Nanobody substitutions against a STAS/SEC14 domain

A phenylalanine on a beta strand marks the middle of this site, with helices and acidic loops around it. The target is a STAS/SEC14 domain-containing protein from Desulfobulbales, possibly just one domain of it, and the binder is a 118-residue nanobody. Every structure here was computed, and every verdict on binding was drawn from those models rather than measured.

Target sequence: MDVRFDIDKEHKIITGVVSGALHRDVLLNMLAQLRIISSNNTGYNLLFDLRQTSLKSSQMHMYQVIDVLSSIVDLKEQLGDKIAHVAPDSEDRVEHALKIGALANIRGLNYEVFTDRDLAWKWLRE

Starting nanobody: QVQLQESGGGLVQAGGSLRLSCAASGSRDIIITMGWYRQAPGKEREFVAAITLGGSTKYADSVKGRFTISRDNAKNTVYLQMNSLKPEDTAVYYCAVGYSSGERFDYWGQGTQVTVSS

Predicted structure:
């Protein structure tokens, strides 16, 4: 399983842990699960933990990223105000994540990129 | 444990220039944001400039056009080139680093004094 969700009801945080190679099918699976989980747990902040993922540029085009972000915007009414993206610890993956964050912010999402999961968690609880 | 080593402060005449440097060591994770704050006597610490890993910059209005922030990612070092210095730039300048794309800084340096005489 490339995607696992954990729900923290005390702090109202939905955590998506993704592992393995990122490609379209993984993202579609993630979105399908997120739609169901966020409908059953409304107003929860999101943490995407991508630290255990790999990405080849040929496997994920920017238009696919935009489609994913548009799907998350469609869920905005049932989500909390904050989305944290915890990137793998490499410069190219962090730079890629920052581009995603900028695109998300343009689309009205309060989306921040982190390289430290504990700091992301702290931010989501503030 | 992140350690921040600041240098480049000092005394300078109005209209002069200084270049501050701050090297970060001991970081377990990639530092996303590096920046500078300053604090004058009797005043609150204020934002000066920040730069992300990807090169995006932000400046306080009071320093735009005079100060330039840059970083060397290979050395985990941030620089502040301060030109056209004014007496009101007199402050302790603090280096700061953060692990998020937001304006949040998790570790701070000890500060370096910049004094601008008229």
């Amino acid at each position: 399983m490339d995607v696992r969700f954990d729900i923290d009801k005390e702090h109202k945080i939905i955590t998506g842990v993704v592992s393995g190679a990122l490609h379209r099918d993984v993202l579609l699976n993630m979105l399908a699960q997120l739609r169901i989980i966020s409908s059953n747990n409304t107003g929860y902040n999101l943490l995407f933990d991508l630290r255990q993922t790999s990405l080849k540029s040929s496997q994920m085009h920017m238009y696919q990223v935009i489609d994913v972000l548009s799907s998350i915007v469609d869920l905005k009414e049932q989500l909390g105000d904050k989305i944290a993206h915890v990137a793998p610890d490499s410069e190219d993956r962090v730079e890629h994540a920052l581009k995603i964050g900028a695109l998300a912010n343009i689309r009205g999402l309060n989306y921040e990129v982190f390289t430290d999961r504990d700091l992301a968690w702290k931010w989501l609880r503030e | 444990q992140v350690q921040l080593q600041e240098s480049g402060g000092g005394l300078v005449q109005a209209g002069g220039s200084l270049r501050l440097s701050c090297a970060a060591s001991g970081s377990r994770d990639i530092i996303i944001t590096m920046g500078w704050y300053r604090q004058a006597p009797g005043k609150e610490r204020e934002f000066v400039a920040a730069i992300t890993l990807g090169g995006s910059t932000k400046y306080a209005d009071s320093v735009k056009g005079r100060f330039t922030i840059s970083r060397d990612n290979a050395k985990n070092t941030v620089y502040l080139q301060m030109n056209s210095l004014k007496p009101e730039d007199t402050a302790v300048y603090y280096c700061a680093v953060g692990y998020s794309s937001g304006e949040r800084f998790d570790y701070w340096g000890q500060g370096t004094q910049v004094t601008v005489s008229s």

Numbering runs sequentially along each chain, not by an antibody scheme. In the starting model, the nanobody's CDR3 ran along the target's Val113, Phe114 and Thr115, pairing backbone to backbone. Its CDR1 set Ile30 and Ile32 between that stretch and the target helix bearing Val94 and Leu98, and Leu53 of CDR2 leaned on the same helix.

1. The way I see it, glycine 102 to arginine in CDR3 was a gain for predicted binding. The glycine had only grazed the target's Glu112, whereas the arginine made a backbone hydrogen bond with it and lay against Glu112, Phe114 and Trp123. A long, positively charged side chain plausibly suits aromatic rings bordered by acids. The binder's Ser101 also gained a hydrogen bond to Glu112, while its Arg104 lost a salt bridge there and its CDR1 loosened around the target's Asp89. The arginine was carried forward.

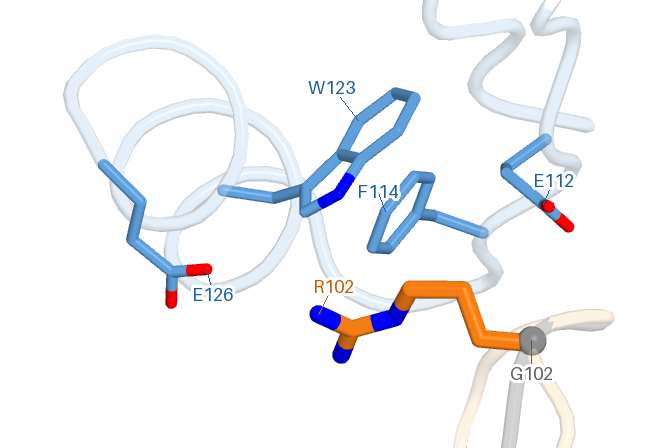
Glycine 102 to arginine, with the old side chain gray, the new one orange, and the target's Glu112, Phe114, Trp123 and Glu126 blue. Here and below, any dashes link polar atoms that lie close in one sampled model; the text goes by what most predictions agree on, which may be fewer bonds.

2. Serine 101 to valine in CDR3 appeared to impair modelled binding severely. The serine had paired with the backbone of the target's Val113 and made further hydrogen bonds to that backbone and to Glu112. With valine, the nanobody could not be placed reliably. I suspect that a branched side chain without a hydroxyl fitted this polar spot badly.

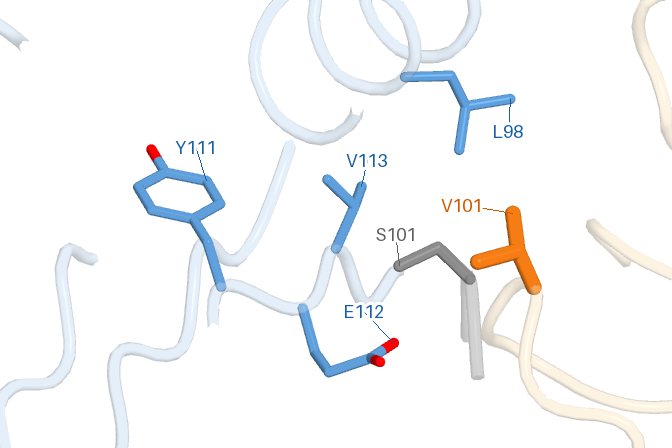
Serine 101 to valine, shown with the target's Leu98, Tyr111, Glu112 and Val113.

3. Given tyrosine 99 to leucine in CDR3, the design was expected to fall far short of the best design so far. Like the tyrosine, the leucine hydrogen-bonded through the backbone to the target's Thr115 and rested against Asp116 and Leu119. The contacts therefore did not explain the loss, though a broad ring may cover this surface better.

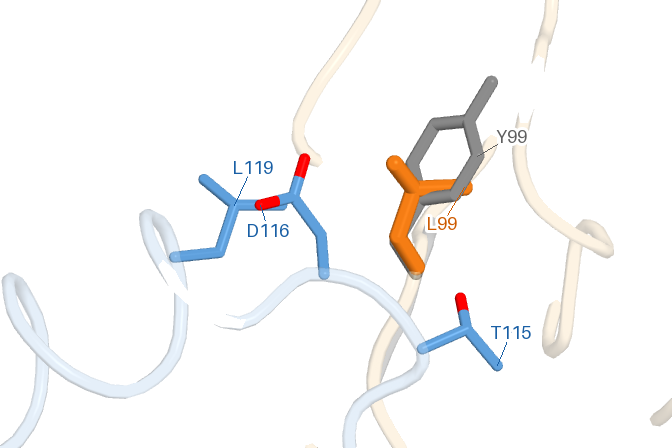
Tyrosine 99 to leucine, shown with the target's Thr115, Asp116 and Leu119.

4. The binder with serine 101 to asparagine was a much weaker predicted hit than the best design so far. Asparagine kept the hydrogen bonds to the target's Val113 and reached Leu98, but it merely pressed against Glu112 where serine had hydrogen-bonded. The binder's Ile30 regained a backbone hydrogen bond to the target's Asp89, which did not compensate. Polarity alone seemed insufficient at position 101.

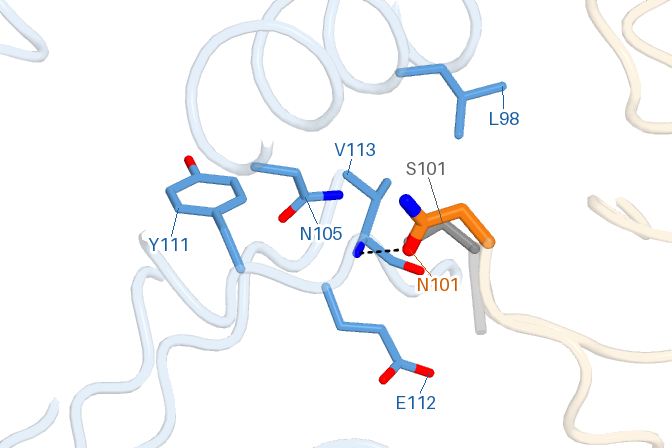
Serine 101 to asparagine, shown with the target's Leu98, Asn105, Glu112 and Val113.

5. In silico, arginine 102 to threonine lowered predicted affinity sharply. Threonine kept the backbone hydrogen bond to the target's Glu112 and still touched Phe114 and Trp123, so the local contacts said little. Farther off, the binder's Asp29 and Ile30 shifted from the target's Thr115 toward Asp89, and its Tyr99 left Leu119. Since glycine had also done worse, arginine's reach or charge probably mattered.

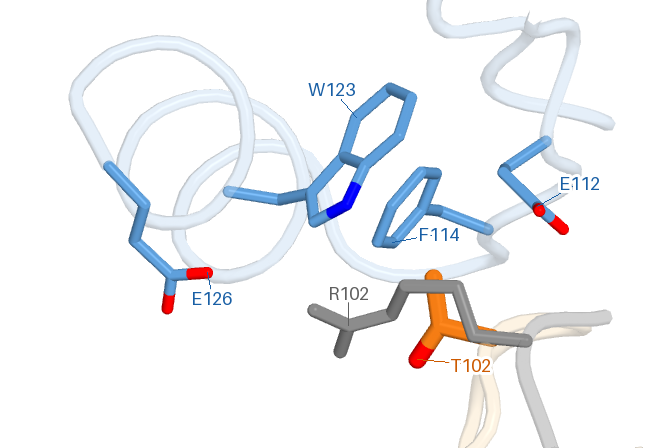
Arginine 102 to threonine, shown with the target's Glu112, Phe114, Trp123 and Glu126.

6. For leucine 53 to phenylalanine in CDR2, predicted binding was far lower. The ring met the same target residues as the leucine: Glu91, Val94 and Glu95. However, the binder's Ile32 lost touch with Val94, and its Asp29 moved off Thr115 and toward the like-charged Asp89. My inference is that the extra bulk against the helix displaced CDR1.

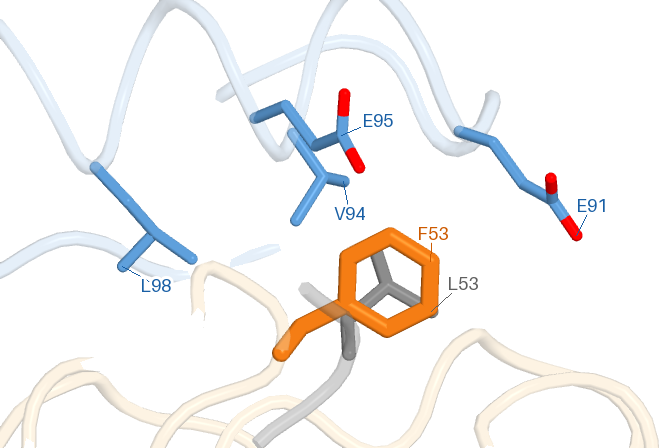
Leucine 53 to phenylalanine, shown with the target's Glu91, Val94, Glu95 and Leu98.

7. As I read it, serine 101 to arginine was a heavy loss for predicted binding. The arginine stretched to the target's Leu98 and Ala102 and hydrogen-bonded to Asn105. Backbone pairing with Val113 survived, but the additional bond to Val113 disappeared, and the link to Glu112 now involved the backbone. Next door, the binder's Arg102 came off the target's Phe114. New contacts apparently could not replace serine's compact fit.

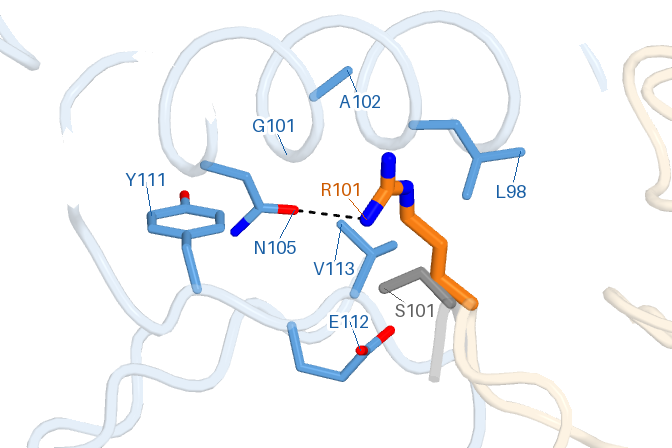
Serine 101 to arginine, shown with the target's Leu98, Ala102, Asn105, Glu112 and Val113.

8. Isoleucine 30 to aspartate and isoleucine 32 to threonine, together in CDR1, appeared to impair modelled binding drastically. Ile30 had lain against the target's Asp89, Ser90, Glu91 and Val94, with a backbone hydrogen bond to Thr115. Ile32 had nestled among Val94, Leu98, Val113, Phe114 and Thr115. No trustworthy complex emerged. Adding an acid beside acids and stripping hydrophobic surface could each have hurt, and this design could not separate them.

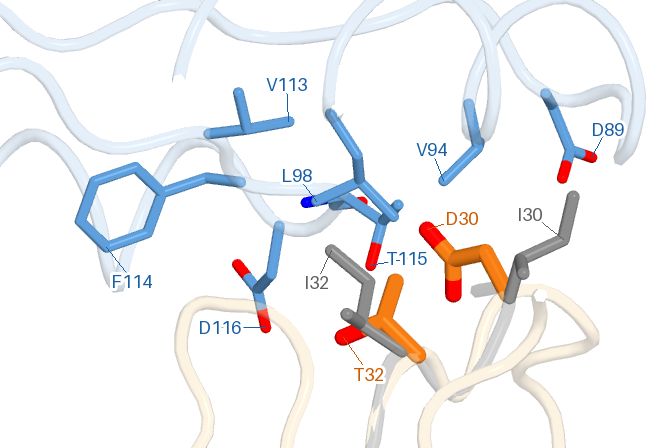
Isoleucine 30 to aspartate and isoleucine 32 to threonine, laid onto the earlier design's pose, with the target's Asp89, Val94, Leu98, Val113, Phe114 and Thr115.

9. Given tyrosine 99 to methionine, the design was expected to bind far less well than the best design so far. Methionine preserved the backbone bonds to the target's Thr115 and the packing against Asp116 and Leu119. Elsewhere, the binder's Leu53 and Ser101 stopped packing against the target's Glu95 and Val113, respectively. As with leucine, the local contacts gave no reason, but both results suggested a preference for tyrosine's ring or hydroxyl.

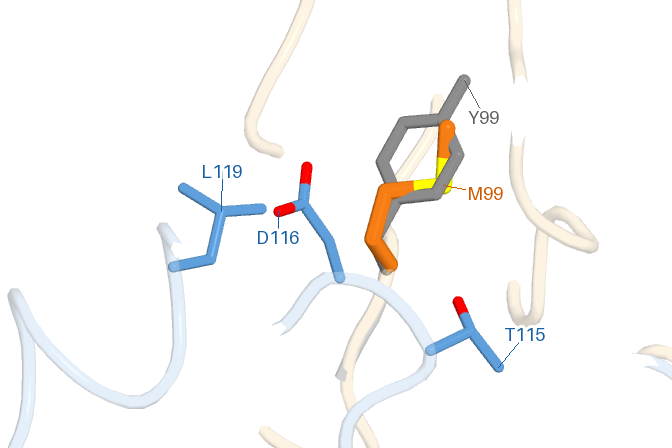
Tyrosine 99 to methionine, shown with the target's Thr115, Asp116 and Leu119.

10. The binder with aspartate 29 to phenylalanine in CDR1 and threonine 52 to arginine in CDR2 was a stronger predicted hit than the best design so far. The aspartate had rested on the target's Thr115 and Asp116, putting like charges side by side, and phenylalanine kept that packing without the repulsion. Thr52 had made no lasting contact, and the arginine only brushed the target's Leu98. Relief of the charge clash is the more obvious explanation, but neither substitution was tested alone. Both were carried forward.

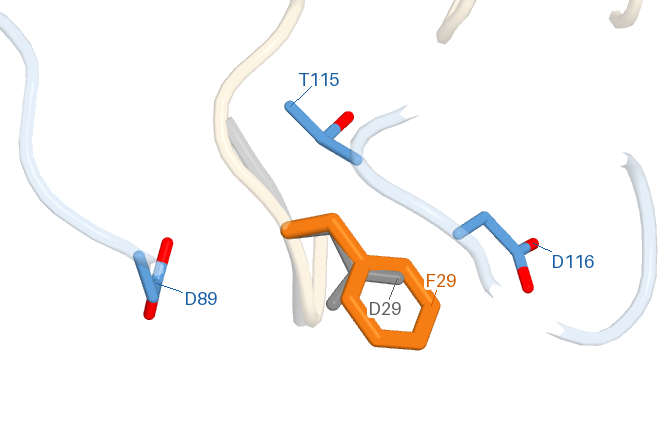
Aspartate 29 to phenylalanine, shown with the target's Asp89, Thr115 and Asp116.

11. In silico, isoleucine 32 to serine lowered predicted affinity steeply. The isoleucine had bridged the target's helix, at Val94 and Leu98, and the stretch from Val113 to Thr115. With serine, no dependable binding position was found. This time the substitution stood alone, so I infer that this largely hydrophobic patch needs a substantial nonpolar side chain.

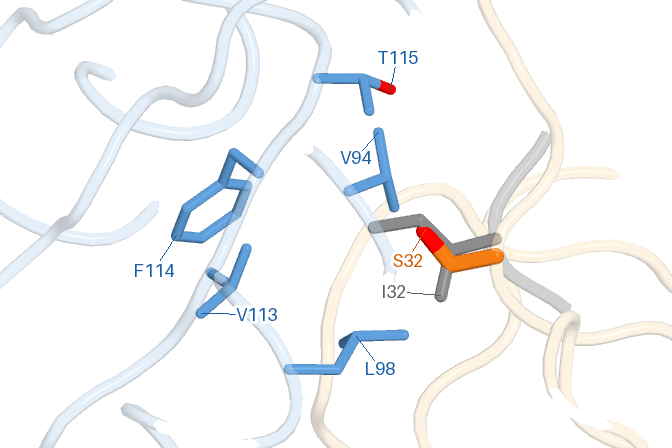
Isoleucine 32 to serine, shown with the target's Val94, Leu98, Val113, Phe114 and Thr115.

12. For glycine 98 to serine in CDR3, predicted binding was higher. The glycine had no consistent contact, and the serine just skimmed the target's Leu119. In CDR1, Phe29 gained packing against the target's Asp89, and Ile30 gained a backbone hydrogen bond to it while leaving Val94. So light a direct contact hardly explains the improvement, and serine may instead have steadied the loop. It was carried forward.

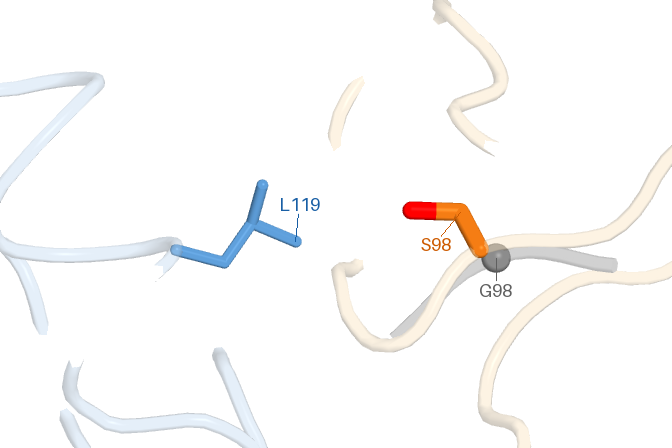
Glycine 98 to serine, shown with the target's Leu119.

13. To my eye, arginine 52 to lysine in CDR2 was a non-event for predicted binding. In these models, neither side chain stayed in contact with the target, and both carry a positive charge, so a tie was unsurprising. The arginine was retained.

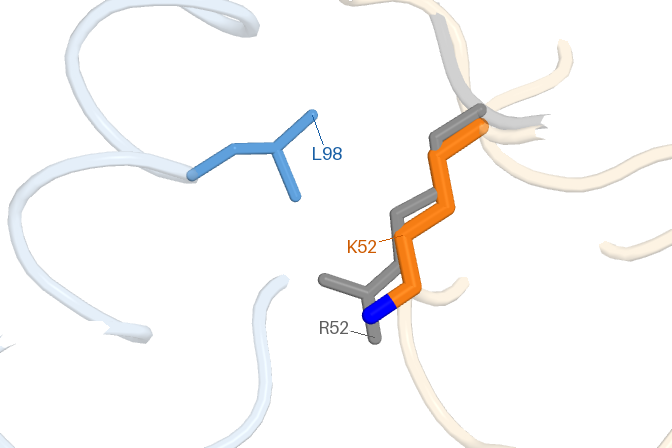
Arginine 52 to lysine, shown with the target's Leu98.

14. Serine 98 to threonine and serine 100 to leucine, together in CDR3, appeared to impair modelled binding badly. Ser98 had lightly touched the target's Leu119, and Ser100 had sat against Phe114. The design yielded no convincing complex. Both substitutions added bulk beside the backbone pairing and may have crowded it, but neither could be blamed individually.

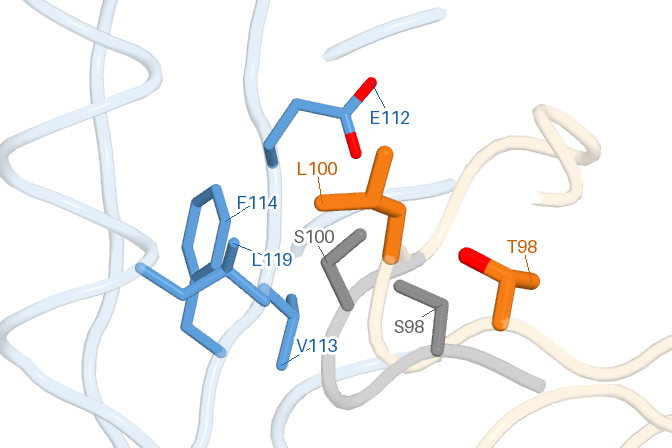
Serine 100 to leucine and serine 98 to threonine, shown with the target's Glu112, Val113, Phe114 and Leu119.

15. Given phenylalanine 29 to glycine and serine 101 to glycine, the design was expected to fall short of the best design so far. Where Phe29 had covered the target's Asp89, Thr115 and Asp116, glycine only grazed the first two. Gly101 kept the backbone pairing with the target's Val113 but lost serine's other hydrogen bonds. The binder's Ile32 also withdrew from Val113 and Phe114, although its Ile30 and Tyr99 regained some packing. The loss could not be apportioned, but it was milder than with larger residues at 101, consistent with limited room there.

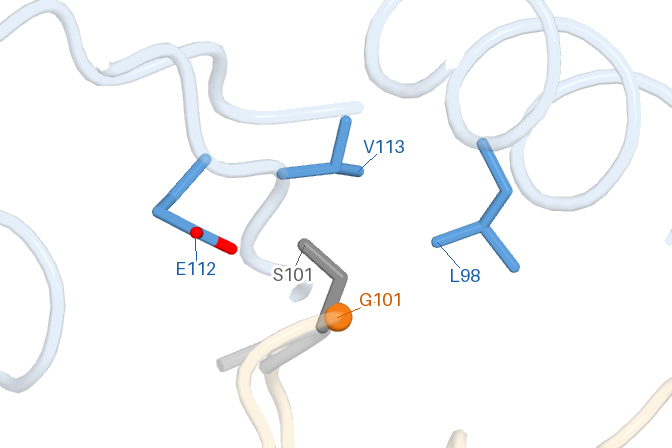
Serine 101 to glycine, shown with the target's Leu98, Glu112 and Val113.

The best design overall was design 12, which combined glycine 102 to arginine, aspartate 29 to phenylalanine, threonine 52 to arginine and glycine 98 to serine. It was predicted to bind far better than the starting nanobody, with a confidently modelled interface. In that model, the binder's Arg104 formed a salt bridge with the target's Glu126, and its Asp106 rested on Leu119.

Final nanobody: QVQLQESGGGLVQAGGSLRLSCAASGSRFIIITMGWYRQAPGKEREFVAAIRLGGSTKYADSVKGRFTISRDNAKNTVYLQMNSLKPEDTAVYYCAVSYSSRERFDYWGQGTQVTVSS

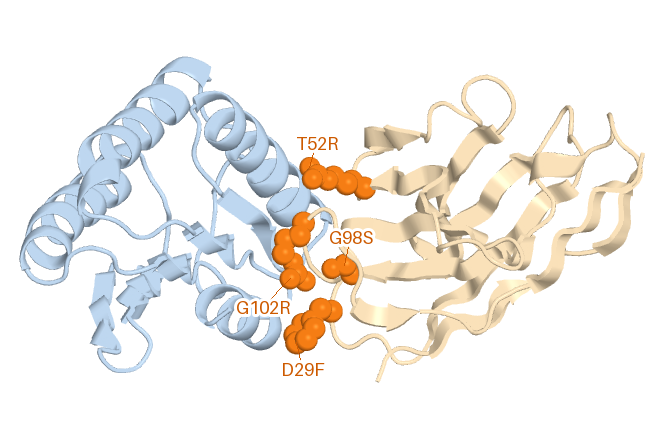
The whole final complex, with the target pale blue, the binder pale orange, and side chains that differ from the start as orange spheres.

The predictions favored a binder whose CDR3 paired with the backbone of the target's Val113 and Thr115. Along that loop, they preferred tyrosine at 99, a small hydroxyl-bearing serine at 101 beside the target's Glu112, and a long, positive arginine at 102 over Phe114 and Trp123. Serine did better than glycine at 98. Against the target's helix, they favored hydrophobic isoleucine at binder position 32 and leucine rather than phenylalanine at 53. Less certainly, because the substitutions came in pairs, they supported an uncharged ring at 29, isoleucine at 30 and a small residue at 100. Arginine and lysine served equally at 52.

The models argued against enlarging the binder's residue 101, shortening 102, replacing the ring at 99 or making 32 small and polar. More tentatively, they discouraged placing acids near the target's Asp89 and Asp116.